Mutating a minibinder against a thiosulfate sulfurtransferase

The target is a thiosulfate sulfurtransferase from Actinomycetota, possibly a single domain of the enzyme. Its binding site spans several helices and neighboring loops, with a mix of nonpolar and polar side chains. All structures and binding effects described here are computed predictions, not experimental findings.

Target sequence: MVERPCASSGVRDRNRTRAQLMTDIDLTELTERRDELVVLDVRALWEFDGSYGNDCCRRQGHIPGAIHFDVQELLTMGEVEVRERLGLPEGTEVVAYCHSGSRSQMATQALRALGFNARNYRGSWHEYAASDLPLEI

Starting binder, 91 residues: RISILFLLFKNGLVSLEDVSDVLGDYSESRPKKEAIENSFEFFESLMSYGVDLKKKGEMDEEIKDKFKDILKYMPEDYPDLRKEIIEKVIN

A model of the two together, with the target as the first chain:
Amino acid sequence: MVERPCASSGVRDRNRTRAQLMTDIDLTELTERRDELVVLDVRALWEFDGSYGNDCCRRQGHIPGAIHFDVQELLTMGEVEVRERLGLPEGTEVVAYCHSGSRSQMATQALRALGFNARNYRGSWHEYAASDLPLEI
Amino acid sequence: RISILFLLFKNGLVSLEDVSDVLGDYSESRPKKEAIENSFEFFESLMSYGVDLKKKGEMDEEIKDKFKDILKYMPEDYPDLRKEIIEKVIN
Repeated sequence: MVERPCASSGVRDRNRTRAQLMTDIDLTELTERRDELVVLDVRALWEFDGSYGNDCCRRQGHIPGAIHFDVQELLTMGEVEVRERLGLPEGTEVVAYCHSGSRSQMATQALRALGFNARNYRGSWHEYAASDLPLEI
Repeated sequence: RISILFLLFKNGLVSLEDVSDVLGDYSESRPKKEAIENSFEFFESLMSYGVDLKKKGEMDEEIKDKFKDILKYMPEDYPDLRKEIIEKVIN
């Protein structure tokens, strides 16, 4: 199967701002604090359930316990609908991730505008799948 | 009824480049119906923003290219609005 760079990650990741650095979370903190965090997978459903994913990743699925919320749905919904879909109190610490950190950067900004303590796991599935950590389908 | 994407854009939290990337990255996998239902008000607001940039003399060729990229994802259901954006913002 063809190796292919995750093109969107390469373009956006090299231009992180100071605000993005302050809201990013790395794999070490994510795994150490997993039980304290709500983790939101903002990829397409087929990425989340592992039925199809980028060929650059050995494993397909999602971070255990992650809630699925496709970023296109999130961004095109209104505030009330998003809050009802999530069912989370304001101020909840939410970690968003996608494949390469680009989609989840936008989701993080959206969630912060809604009052959540949202952070971006920038390494995302590309990094997580390369580890030995558990996954779900 | 205002989409979160528009709110982020209106409040300066995302750029035109960010909007173009979001729409471009997911266009093939997105249900067109949801995009259509939420996009008219977005494109109407985008036009107002572009008109303001032109009035202020802040429209340059790079910004025009971003508007052109975004217009590629505009539903065909709004031909009058598309024409208006082209005439008032692009040209």

Mutant 1, L5V+V22Q, changes binder Leu5 in helix 1 and Val22 in helix 2. Their contacts are unknown, since the starting design cannot be placed reliably on the target. Given these mutations, the mutant is expected to bind less well than the start. Its placement is also uncertain, so contacts offer no explanation.

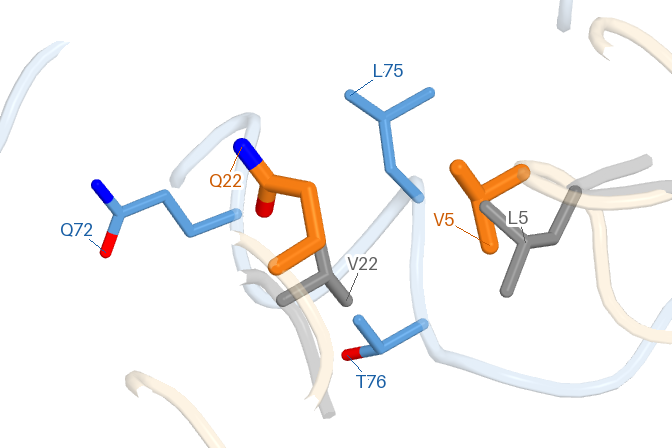
V22Q and L5V near target Gln72, Leu75 and Thr76, with the old binder overlaid on the new pose, old side chains gray, new ones orange and target residues blue. Here and below, any dashes link polar atoms that lie close in one sampled model; the text goes by what most predictions agree on, which may be fewer bonds.

Mutant 2, I4S+V22L, makes binder Ile4 in helix 1 small and polar and enlarges Val22. When it is modeled, the complex is destabilized relative to the start. No dependable pose emerges to show why.

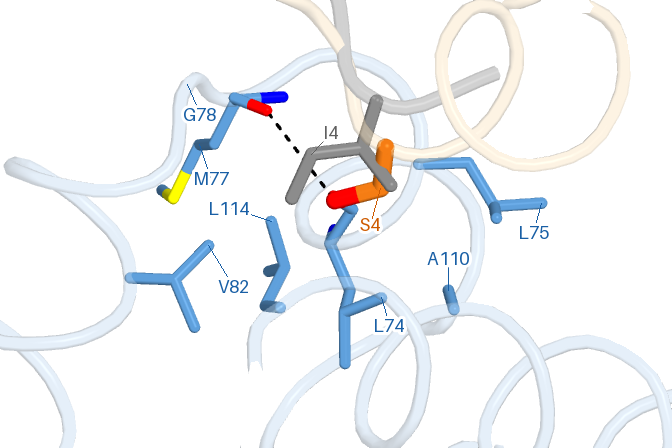
I4S near target Leu75, Val82 and Leu114.

Mutant 3, L8T+D18N, shrinks binder Leu8 in helix 1 and neutralizes Asp18 in helix 2. What this does to predicted binding is weaken it. The interface remains unresolved, and the start is still the best design so far.

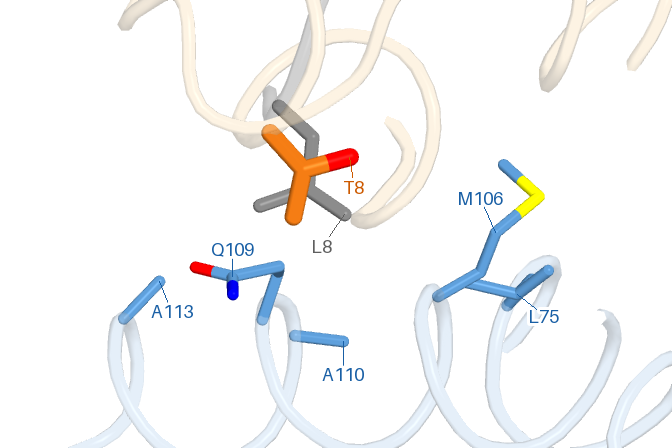
L8T near target Met106, Gln109 and Ala110.

Mutant 4, E41K+K64Q, reverses the charge of binder Glu41 in helix 3 and neutralizes Lys64 in helix 4. Given this pair, the mutant is expected to far surpass the start in binding, and both mutations are kept. The binder now has a credible pose, yet neither new residue steadily touches the target. An indirect effect on charge balance or folding is possible.

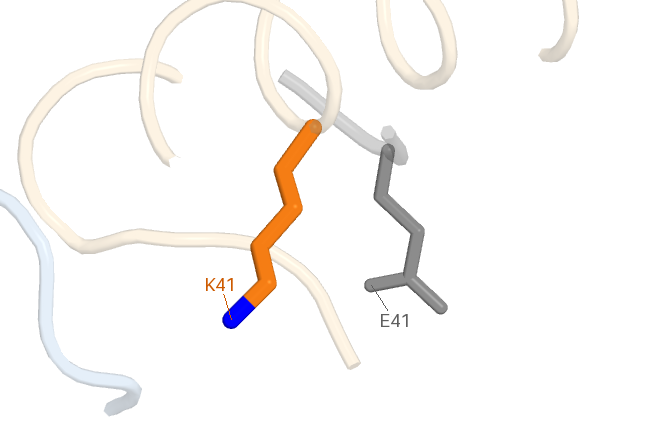
E41K, with the old binder overlaid on the new pose and no target residue close enough to draw.

Mutant 5, R30Q+N38A, replaces binder Arg30, a loop residue salt-bridged to target Asp70, and Asn38 in helix 3, which has no lasting contact. In the model, the complex is less stable than with the best design so far. The pose shifts: Gln30 holds nothing, while binder Ala38 grazes target Thr76 and binder Phe42 packs against it. The lost salt bridge may outweigh these gains.

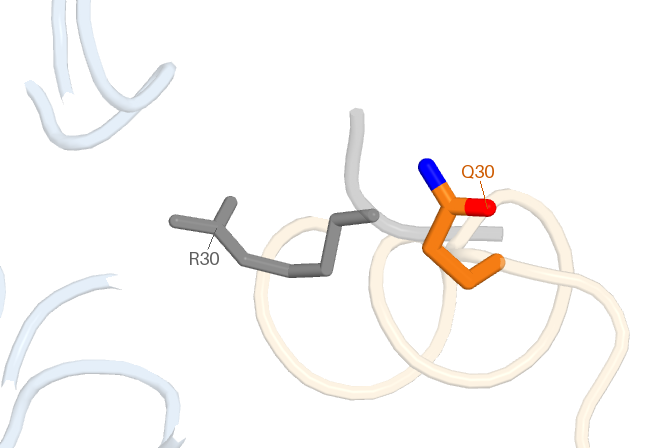
R30Q in overlay, with no target residue close enough to draw.

Mutant 6, D25T+R30Y, replaces the same bridging arginine along with binder Asp25, which has no steady partner. The predicted effect is weaker binding. Tyr30 packs against target Ala44 and Asp70 and hydrogen-bonds to the latter, but a neutral hydroxyl may be a poor substitute for a charge pair.

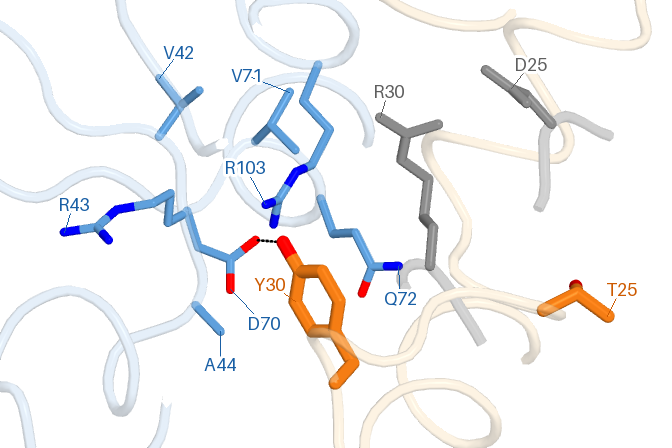
R30Y and D25T in overlay near target Ala44, Asp70 and Arg103.

Mutant 7, L13Y+D18L, changes binder Leu13, a loop residue that brushes target Gln109, and binder Asp18, which rests on target Met106. Given these mutations, binding is expected to fall far short of the best design so far. No reliable pose remains. Leucine might seem a natural partner for methionine, but its effect cannot be separated from the tyrosine's.

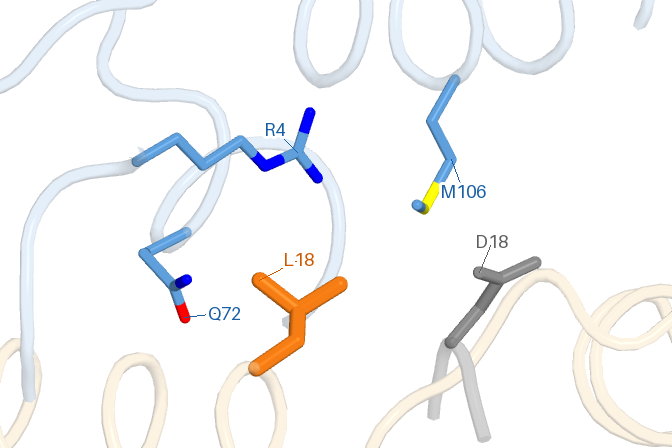
D18L laid onto the earlier pose, near target Arg4, Gln72 and Met106.

Mutant 8 is S3V+I4Y. Binder Ser3 lies against target Thr76. Binder Ile4 makes backbone hydrogen bonds with target Leu75 and Met77 and nestles among Leu75, Gly78, Glu79, Ala110 and Leu114. When the pair is modeled, the complex is greatly destabilized and loses its defined pose. Tyrosine is probably too bulky for this mostly nonpolar pocket.

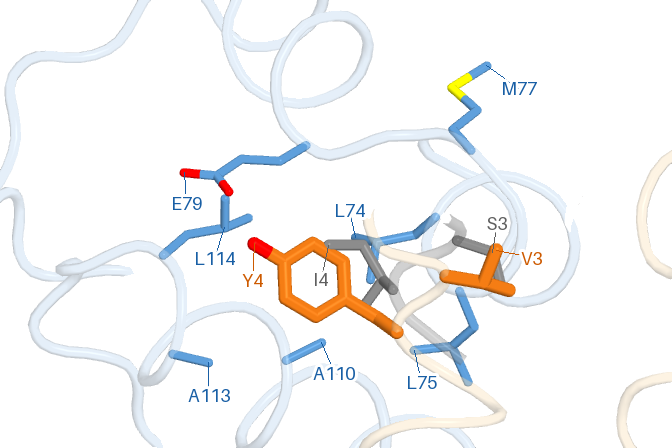
I4Y and S3V near target Leu75, Met77 and Leu114.

Mutant 9, I4W+V22D, changes the same pocket residue and binder Val22, which contacts target Leu75 and Met106. What this does to predicted binding is weaken it sharply, leaving no trustworthy pose. Tryptophan may overfill the pocket, and aspartate would put a charge against nonpolar side chains.

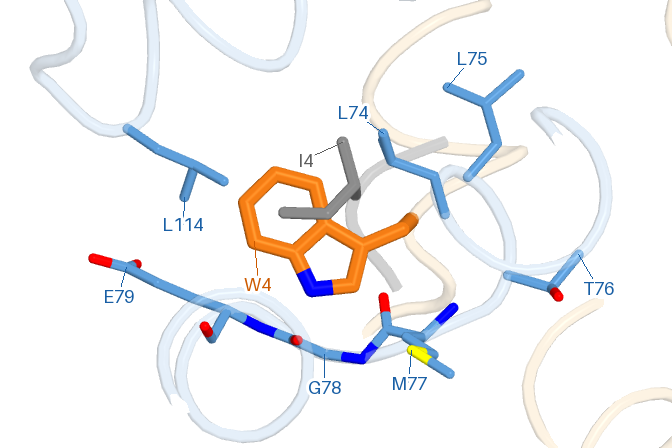
I4W laid onto the earlier pose, near target Leu75, Met77 and Leu114.

Mutant 10, R1K+I4P, alters binder Arg1, in light contact with target Glu81, and binder Ile4 in its pocket. With these mutations, binding is expected to fall short of the best design so far. Lys1 has no steady partner. Pro4 still touches target Leu75 and Leu114, but the backbone hydrogen bonds vanish. Proline lacks an amide hydrogen to donate, which likely contributes.

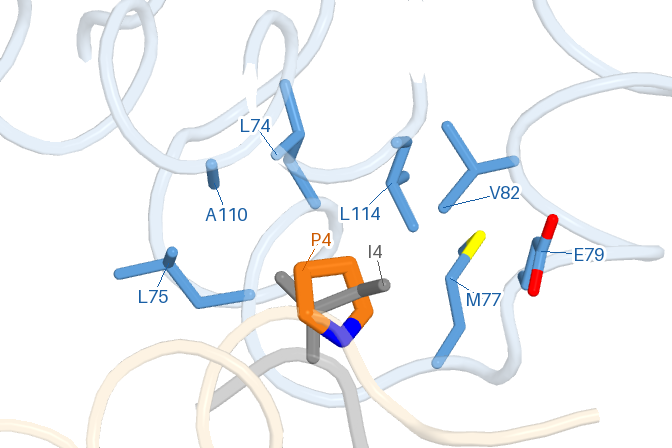
I4P near target Leu75, Met77 and Leu114.

Mutant 11, G24I+N38T, changes binder Gly24 in helix 2 and Asn38, neither in regular contact with the target. When it is modeled, the complex is destabilized, although Thr38 gains packing against target Gln72. The contacts do not explain this, though both new side chains are beta-branched and might fit their helices awkwardly.

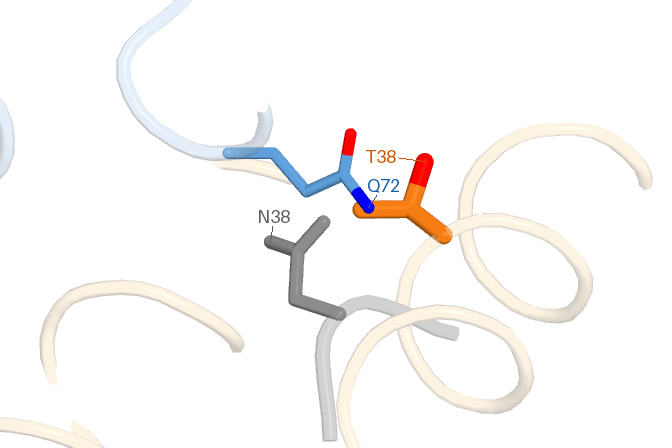
N38T in overlay near target Gln72.

Mutant 12, G24F+S27M, puts large nonpolar groups at binder Gly24 and Ser27, helix 2 positions without steady target contacts. The computed effect is to weaken binding. Neither new residue engages the target, so they may add greasy surface for no return.

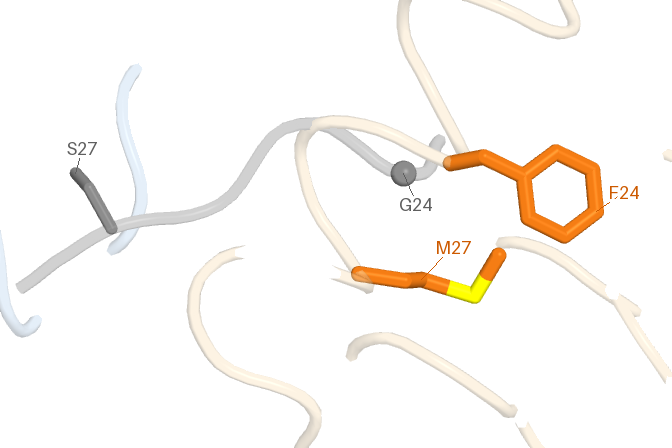
S27M and G24F in overlay, with no target residue close enough to draw.

Mutant 13, I4L+V22G, swaps binder Ile4 in the pocket for its isomer and removes the Val22 side chain from beside target Leu75 and Met106. Given this pair, the mutant is expected to bind far better than the best design so far, and it takes over that role.

Leu4 keeps the backbone hydrogen bonds and packs against target Leu75, Val82 and Leu114, while Gly22 skims target Ser102, Arg103 and Met106. The pose shifts, bringing binder Asp25 onto target His99 and Arg103, and binder Phe42 onto target Leu75. Leucine may fit the pocket better and glycine may let helix 2 settle closer, but neither is tested alone.

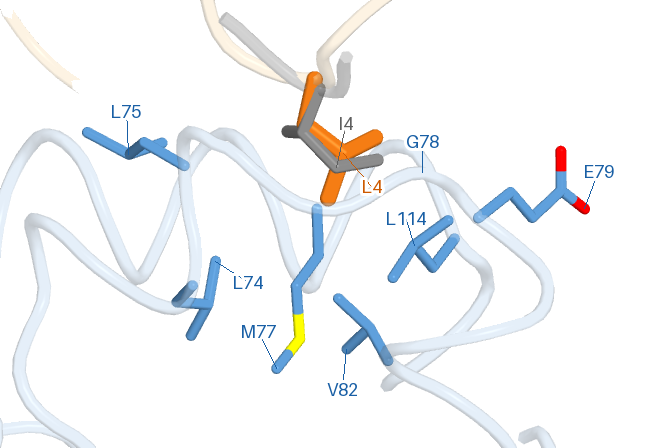
I4L near target Leu75, Met77, Val82 and Leu114.

Mutant 14, E17D+S39E, shortens binder Glu17, which has no steady contact, and replaces binder Ser39, hydrogen-bonded to target Gln72. When it is modeled, the complex is stabilized, and both mutations carry forward. Asp17 stays unengaged and Glu39 only brushes Gln72. Elsewhere, binder Asp25 gains a hydrogen bond to target His99, and binder Val14 and Tyr26 meet target Gln109 and Trp46 respectively, though some other packing is lost. The benefit therefore seems indirect.

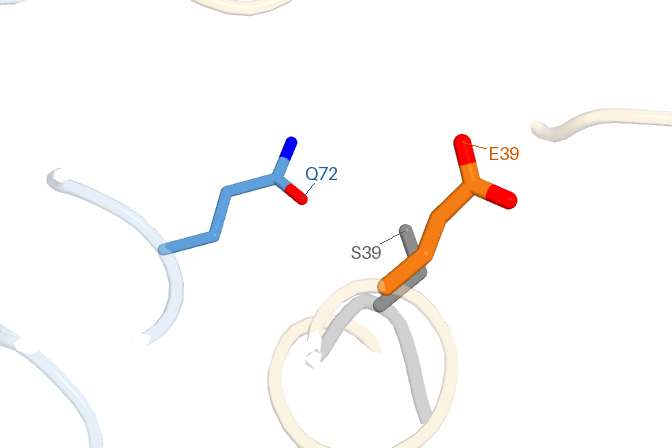
S39E near target Gln72.

Mutant 15, D18Q+S45I, changes binder Asp18, still against target Met106, and binder Ser45 in helix 3, which grazes target Thr76. What this does to predicted binding is weaken it greatly. Ile45 packs against Thr76, but Gln18 only skims target Gln20, Met106 and Gln109, and binder Asp25 lets go of target His99. A disturbed helix 2 may cost more than helix 3 gains.

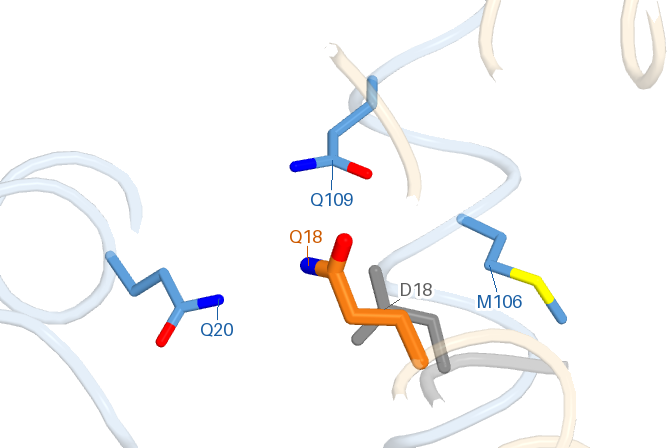
D18Q near target Gln20, Met106 and Gln109.

Mutant 16, R30K+S45I, combines the same Ser45 mutation with one at binder Arg30, which now lightly touches target Trp46 and Tyr52. Given these, binding is expected to fall far below that of the best design so far. Lys30 hydrogen-bonds through its backbone to Tyr52, and Ile45 again meets target Thr76. As in mutant 15, binder Asp25 loses its hydrogen bond to target His99 and binder Val14 leaves target Gln109, which casts suspicion on the shared isoleucine.

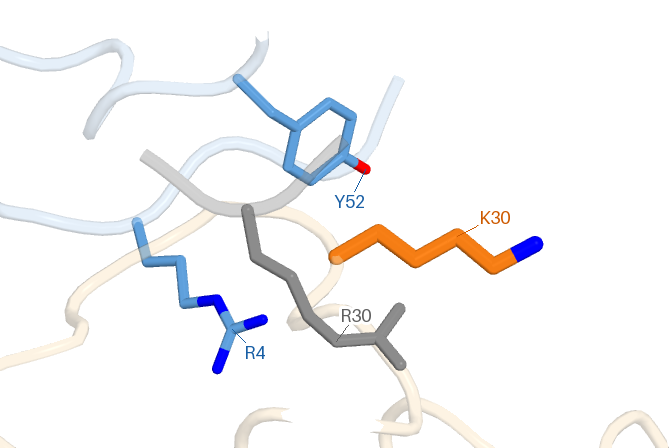
R30K in overlay near target Arg4 and Tyr52.

Mutant 17, D18Q+R30K, keeps binder Ser45 while changing the aspartate beside target Met106 and the arginine beside target Trp46 and Tyr52. The modeled complex is strongly destabilized, with no reliable pose. S45I thus cannot be the only harmful mutation among these three, although the pairs do not reveal each one's share.

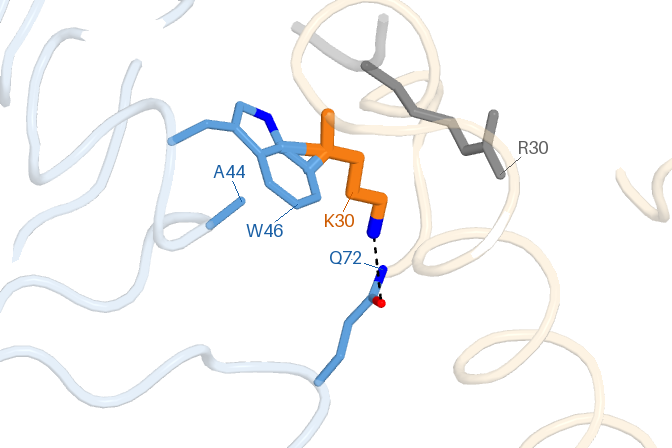
R30K near target Ala44, Trp46 and Gln72.

Mutant 18, I36T+N38A, trims binder Ile36, a loop residue against target Trp46, and binder Asn38, now against target Glu73. The predicted effect is to leave binding about as it is, and the mutations are not kept. Both contacts become faint, but binder Arg30 and Lys33 now pack against Trp46, which may compensate.

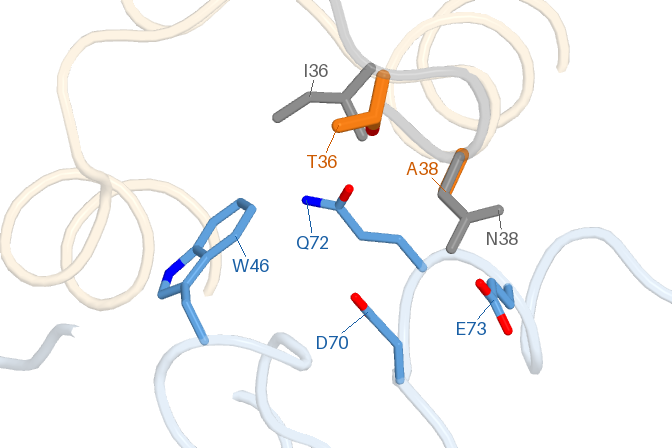
N38A and I36T near target Trp46, Gln72 and Glu73.

Mutant 19, L8F+P31L, changes binder Leu8, seated on target Gln109 and Ala110, and binder Pro31, a loop residue against target Trp46 and Tyr52. Given these mutations, binding is expected to fall far short of the best design so far. The binder can no longer be placed with confidence. Phenylalanine may crowd the target helix, and losing proline may loosen the loop.

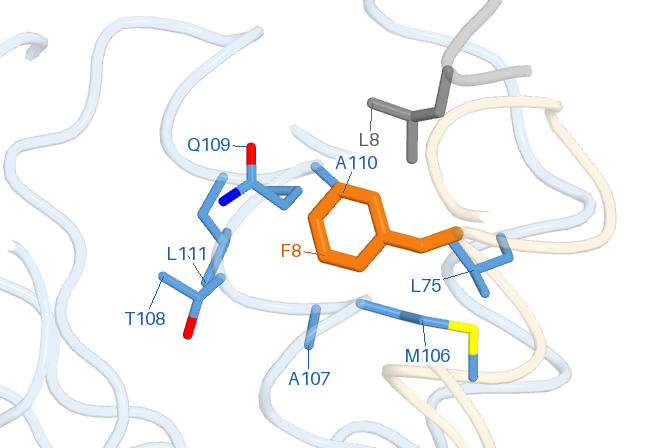
L8F laid onto the earlier pose, near target Met106, Gln109 and Ala110.

The best design overall is mutant 14, which carries I4L+E17D+V22G+S39E+E41K+K64Q. It is predicted to bind far better than the start, with a confidently modeled interface.

Final sequence: RISLLFLLFKNGLVSLDDVSDGLGDYSESRPKKEAIENEFKFFESLMSYGVDLKKKGEMDEEIQDKFKDILKYMPEDYPDLRKEIIEKVIN

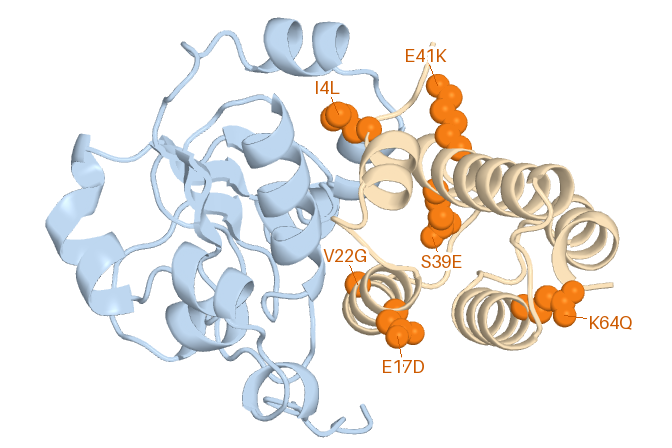
The whole final complex, with the target pale blue, the binder pale orange and side chains that differ from the start as orange spheres.

The predictions favor an aliphatic anchor on helix 1. Binder Leu4 fills the pocket of target Leu75, Val82 and Leu114 and bonds through its backbone to Leu75 and Met77. Binder Leu5 also grips Leu75, and binder Leu8 covers target Gln109 and Ala110. From helix 3, aromatic Phe42 lies across target Gln72, Leu75 and Thr76.

Along helix 2, they favor aspartate at binder position 18 against target Met106, and glycine at 22, at least alongside Leu4. Binder Asp25 supplies an acidic group that hydrogen-bonds to target His99 and Ser100 and forms a salt bridge with Arg103. Target Trp46 draws rings and nonpolar side chains, here binder Tyr26, Pro31 and Ile36, while the small, polar binder Ser29 hydrogen-bonds to target Glu47.

Binder positions 36 and 38 appear to tolerate smaller residues. The predictions disfavor aromatics, proline or serine at 4, bulky nonpolar groups at 24, isoleucine at 45, and the replacements tried for Leu8, Asp18, Arg30 and Pro31. Because every mutation comes paired with another, these warnings are firmest where a position fares poorly in several different combinations.